# Reshaping a nanobody against a hemerythrin-like protein

The starting design is a 118-residue nanobody modelled against a hemerythrin-like domain-containing protein from an Ignavibacteriales bacterium. It sits over a short target loop and the helical residues on either side, using its framework as well as its complementarity-determining regions (CDRs).

Target: MTFIEITESEILNINTIDTQHIKIVELLNKLHDQLGAKFEEESKRLLIELKDTLREHFDTEEDLMKEHKYVNYFSHKLEHDRFFNKVKSYITEVDRGKIKLDLEFLKSAKRWFFNHFTLNDKKCAEFLLSKGVTH

Starting binder: QVQLQESGGGLVQPGGSLRLSCIASGRTSSIYSMGWFRQVPGKERTFVSGIKWEDGKTYYVNSVKGRFTISRDRAKNTVYLQMNSLKPEDTAVYYCAAKLRDSTATYWGQGTQVTVSS

Numbering is sequential along each chain, without an antibody scheme. The target's Phe39 lies among the binder's Phe37, Phe47, Ala97, Lys99 and Thr106. On one side, binder Tyr32, Ser33 and Tyr59 cover target Gly36 to Lys38. On the other, CDR3 faces the target's acidic Glu40, Glu41 and Glu42.

All structures and binding changes here are computed predictions, not observations. Each mutant is made from and compared with the parent, the best design so far.

## 1. T104R and T106R

T104R and T106R together likely give a far poorer binder than the parent. In CDR3, Thr104 only grazes target Glu40 and Glu41, while Thr106 rests against target Phe39 and hydrogen-bonds to Glu42. Arginines might seem to suit this acidic patch, but the mutant has no reliable pose. Losing the compact Thr106 is a plausible cause, though that change is not isolated.

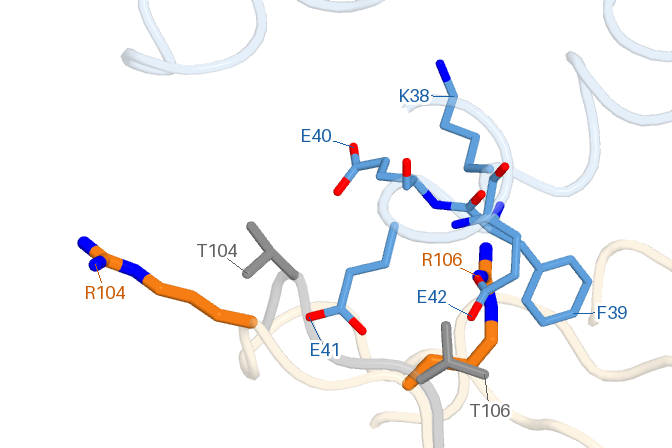
T106R and T104R overlaid on the parent's pose near target Lys38 to Glu42, with old side chains gray, new ones orange and target residues blue. Only one of the repeated predictions is pictured each time, with dashes for its possible hydrogen bonds; the text counts only contacts that most of the models share.

## 2. G50F

With G50F, the predicted association deteriorates sharply. Gly50 in CDR2 lightly touches target Ala37, and the mutant cannot be placed with confidence. Glycine has no side chain, so an aromatic ring here may take up room that the target needs.

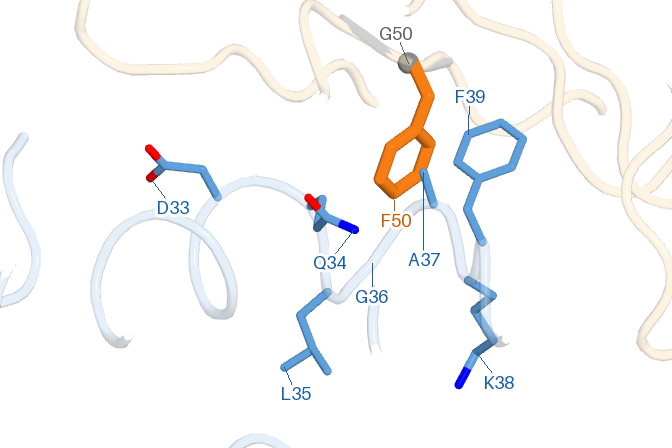
G50F overlaid on the parent's pose beside target Asp33 to Phe39.

## 3. S33L and A97V

For S33L with A97V, the model expects binding to fall steeply. Ser33 in CDR1 hydrogen-bonds to the backbone of target Ala37, and Ala97 in CDR3 contacts target Phe39. No dependable pose emerges. Leucine cannot make that hydrogen bond, and branched valine may crowd the ring, so either could be responsible.

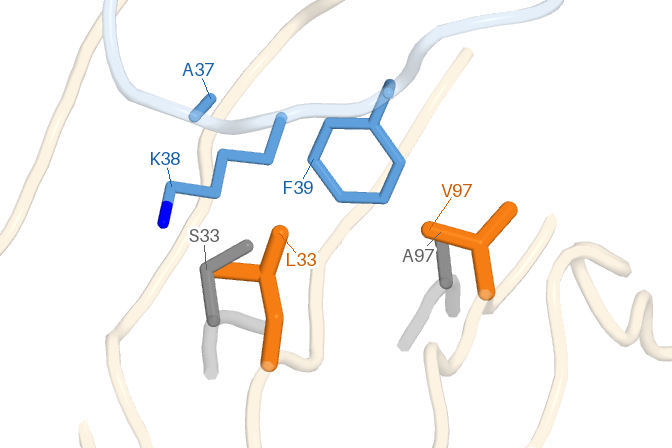
S33L and A97V with target Ala37, Lys38 and Phe39.

## 4. S29D

Under S29D, the predicted affinity hardly moves. Neither serine nor aspartate makes a lasting target contact at this CDR1 position, which probably explains why the added charge is tolerated. The parent stays.

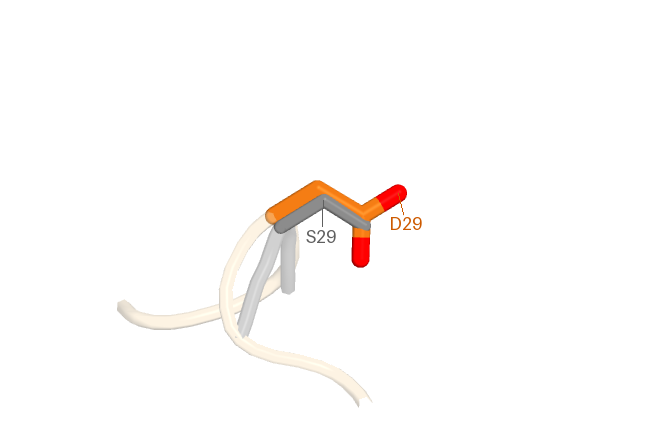
S29D, with no target residue near enough to draw.

## 5. Y32E and A97Y

Y32E with A97Y seems to hurt modelled binding badly. In the parent, Tyr32 leans on target Lys38 and Ala97 on target Phe39, but the mutant finds no convincing placement. Glutamate could complement the lysine, whereas tyrosine may be too large beside Phe39. This pair alone cannot separate the effects.

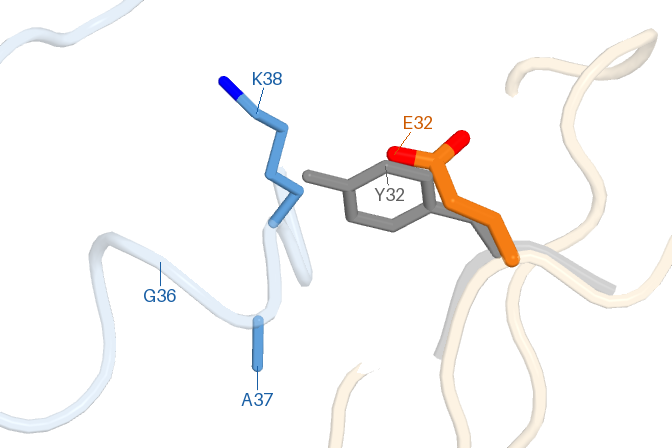
Y32E overlaid on the parent's pose near target Gly36, Ala37 and Lys38.

## 6. Y32F and T104R

Y32F and T104R are predicted to make the binder looser than the parent. Phe32 keeps the contact with target Lys38. Arg104 forms a salt bridge with target Glu41 but also approaches the positive Lys44.

Elsewhere, the binder gains contacts with target Gly36 and Ala37, while its Asn62 loses a hydrogen bond and its Lys65 a salt bridge, both with target Asp33. The costs apparently outweigh the gains.

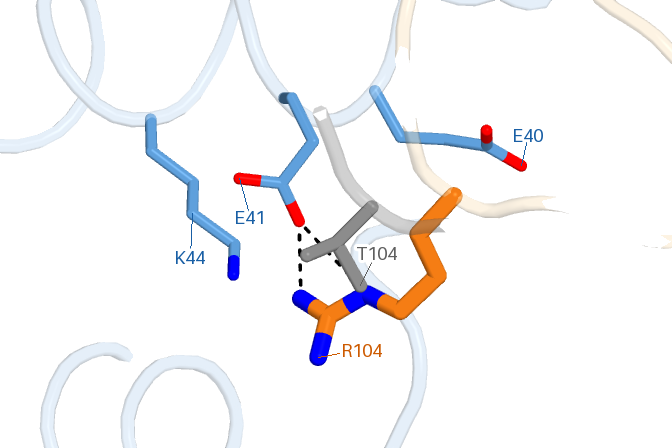
T104R with target Glu40, Glu41 and Lys44.

## 7. A97F and T104Y

A97F and T104Y yield what is expected to be a much poorer binder. Large rings replace the alanine against target Phe39 and the threonine skimming target Glu40 and Glu41, and the pose becomes uncertain. Crowding at binder position 97 is again plausible but unproven.

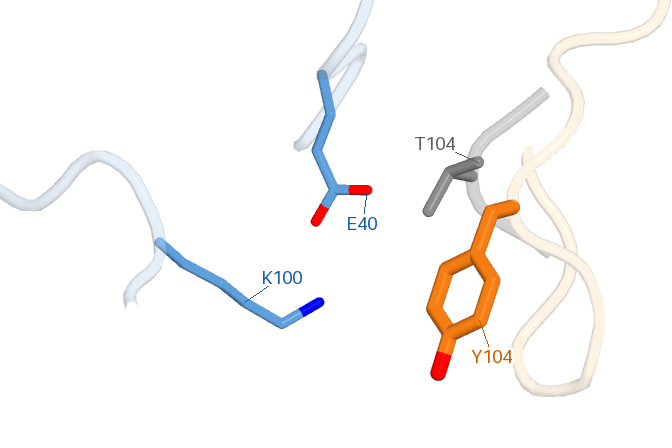
T104Y overlaid on the parent's pose with target Glu40 and Lys100.

## 8. R101I

With R101I, the modelled association weakens greatly. Arg101 in CDR3 has no persistent target contact, yet the mutant lacks a reliable pose. The contacts do not explain this.

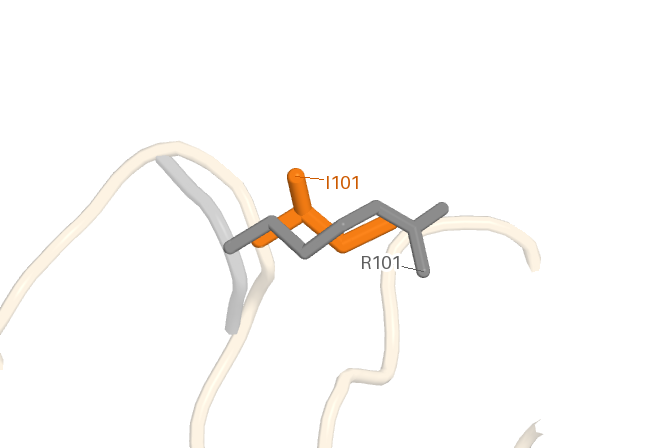
R101I overlaid on the parent's pose, with no target residue close enough to show.

## 9. D102G

For D102G, the model expects a large drop in binding. Neither residue steadily touches the target, so contacts offer no explanation. Glycine's flexibility might unsettle the shape of CDR3.

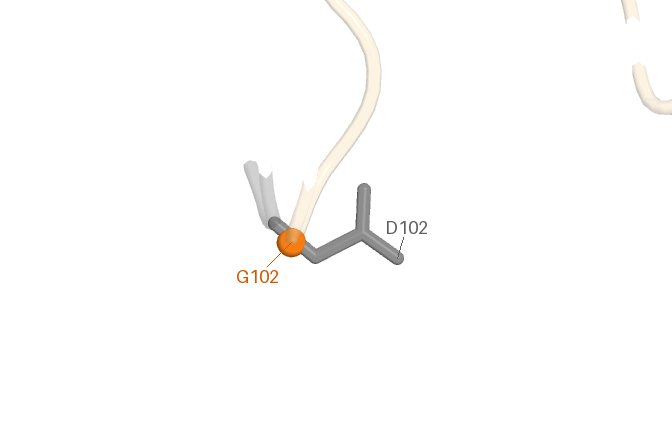
D102G, with no target residue within drawing range.

## 10. S29D and K52R

Under S29D and K52R, the predicted affinity moves upward, and this mutant becomes the parent. Asp29 makes no stable target contact, and Arg52 in CDR2 only brushes target Gly36, as lysine did. Since S29D alone was neutral, K52R or the combination probably accounts for the gain, although the contacts do not show how.

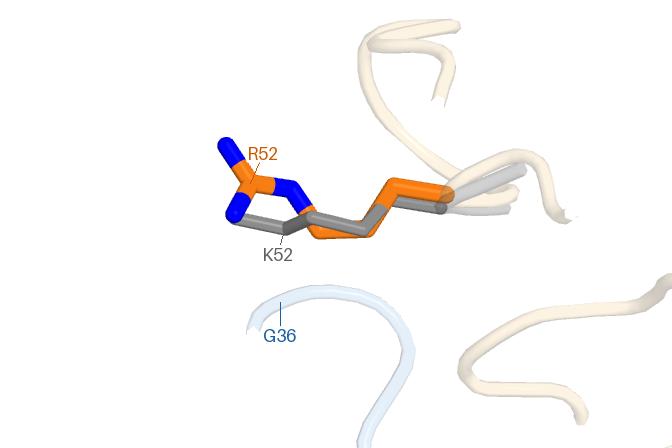
K52R beside target Gly36.

## 11. R101V

R101V seems to hurt computed binding severely. As with isoleucine, replacing the binder's Arg101 leaves no trustworthy pose, although it holds no steady target contact. Both replacements are hydrophobic and branch close to the backbone, so CDR3 may need arginine's charge or its backbone preferences.

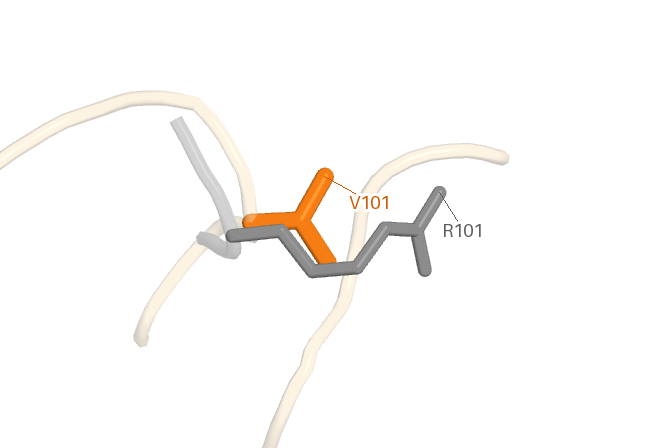
R101V overlaid on the parent's pose, with no target residue near enough to draw.

## 12. S33N and S103T

S33N and S103T are expected to make the binder looser. Asn33 keeps the hydrogen bond to the backbone of target Ala37 but loses serine's close fit against that residue. Thr103 gives up a faint contact with target Glu40. Binder Phe47 gains contact with Ala37, while binder Lys99 loses one with target Lys38. Preserving a hydrogen bond may not suffice when the surrounding fit changes.

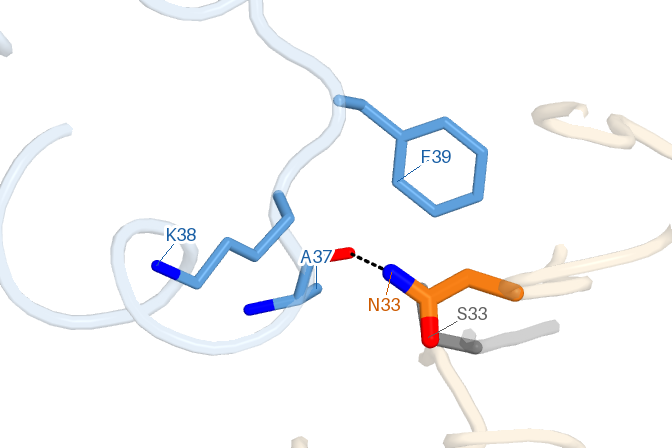
S33N with target Ala37, Lys38 and Phe39.

## 13. Y32E

Y32E gives a binder predicted to be better than the parent, and it is carried forward. Glu32 lies against target Lys38 as tyrosine did, now offering an opposite charge, though without a salt bridge. Binder Arg52 also meets Lys38, and the glutamate may ease the repulsion between them.

Binder Phe47 gains contact with target Ala37, while binder Ser33 and Lys99 lose their packing against Ala37 and Lys38, respectively. In hindsight, A97Y is the likelier problem in mutant 5, although the parent differed.

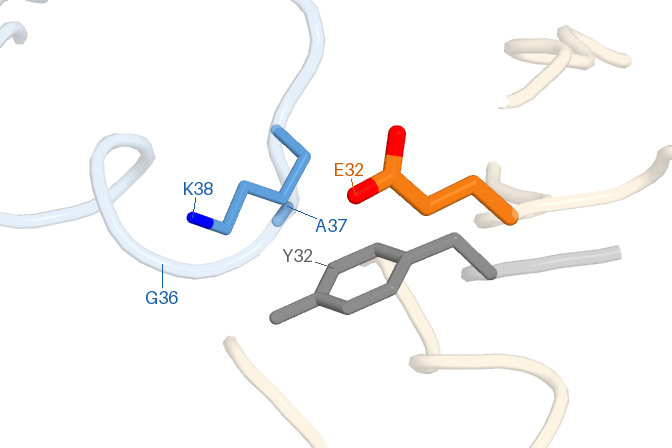
Y32E with target Gly36, Ala37 and Lys38.

## 14. A97D

With A97D, the computed association deteriorates drastically, and no credible pose remains. This mutation isolates binder position 97, where alanine's methyl group meets target Phe39. Aspartate is larger and costly to bury. Since the uncharged replacements also appeared in poor mutants, limited room may be the common cause.

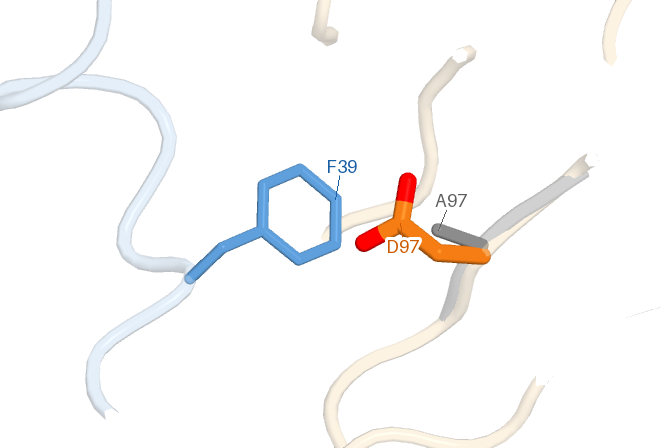
A97D overlaid on the parent's pose beside target Phe39.

## 15. T104R

For T104R, the model expects binding to hold. In the current parent, Thr104 nestles against target Glu40 and shares a backbone hydrogen bond with Glu41. Arg104 instead forms a salt bridge with Glu40 and hydrogen-bonds to the backbones of target Val94 and Asp95. However, it nears target Lys44, and binder Thr106 loses its backbone hydrogen bond to Glu41. The changes appear to cancel, and the parent stays.

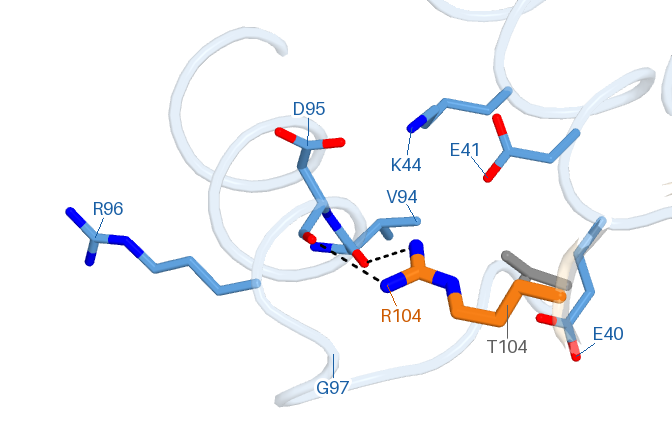
T104R with target Glu40, Glu41, Lys44, Val94 and Asp95.

## 16. M34Q and A97M

M34Q with A97M seems to do great harm to predicted binding. Met34 in CDR1 only just reaches target Phe39, while Ala97 sits against it. The mutant cannot be positioned reliably. Methionine's bulk fits the crowding interpretation, though the polar Gln34 may contribute.

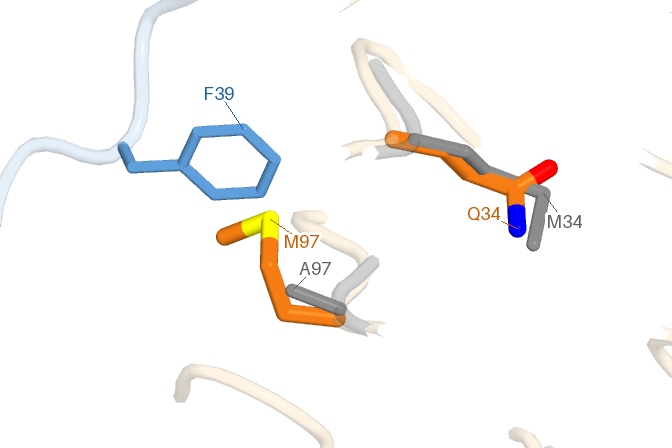
A97M and M34Q overlaid on the parent's pose around target Phe39.

## 17. K99R and A105L

K99R and A105L likely leave the modelled binder neither tighter nor looser. Arg99 keeps contact with target Phe39, forms a salt bridge with Glu40 and hydrogen-bonds to the Lys38 backbone, but approaches the target's positive Lys100. Leu105, like alanine, scarcely reaches target Glu41.

Binder Glu32 gains a salt bridge with Lys38, and binder Ser33 gains contact with Phe39 as Thr106 loses it. The new polar contacts bring no clear benefit, so neither mutation is kept.

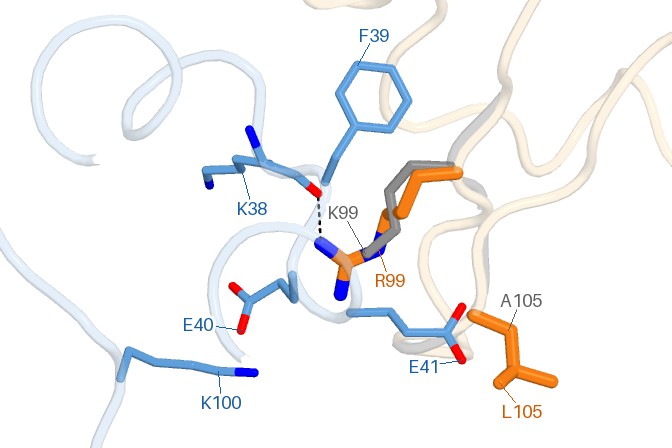
K99R and A105L with target Lys38 to Glu41 and Lys100.

## The resulting design

The best design is mutant 13, which carries S29D, Y32E and K52R. It is predicted to bind far better than the start, with a confidently modelled interface.

Final binder: QVQLQESGGGLVQPGGSLRLSCIASGRTDSIESMGWFRQVPGKERTFVSGIRWEDGKTYYVNSVKGRFTISRDRAKNTVYLQMNSLKPEDTAVYYCAAKLRDSTATYWGQGTQVTVSS

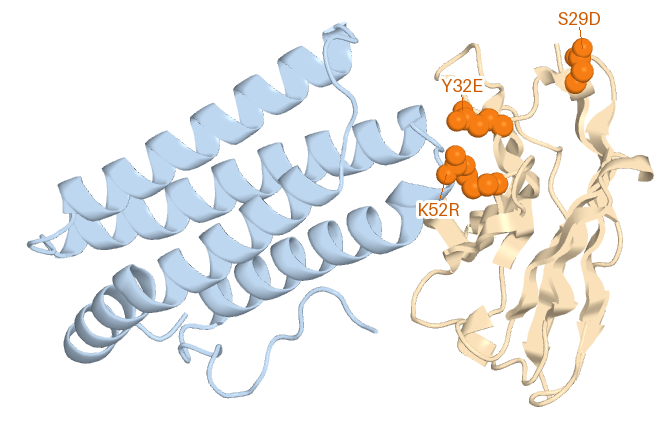
The final complex, with the target pale blue, the binder pale orange and the side chains changed from the start as orange spheres.

## What this target wants

The predictions favor a close fit around target Phe39, supplied by the binder's aromatic Phe37 and Phe47, small Ala97, long Lys99 and compact Thr106. Binder Thr106 and Trp108 also hold target Glu42, while binder Tyr59 covers target Gly36 and Ala37. Binder position 33 appears to suit a small hydrogen-bonding side chain. The favored changes lie near target Lys38: glutamate at binder position 32 and, probably, arginine at 52.

The predictions argue against bulk at binder position 50, anything tried in place of Ala97, branched hydrophobic residues at 101 and glycine at 102, even though the last two positions make no steady contact. Arginines facing the target's glutamates bring no predicted gain, perhaps because its Lys44 and Lys100 border that patch.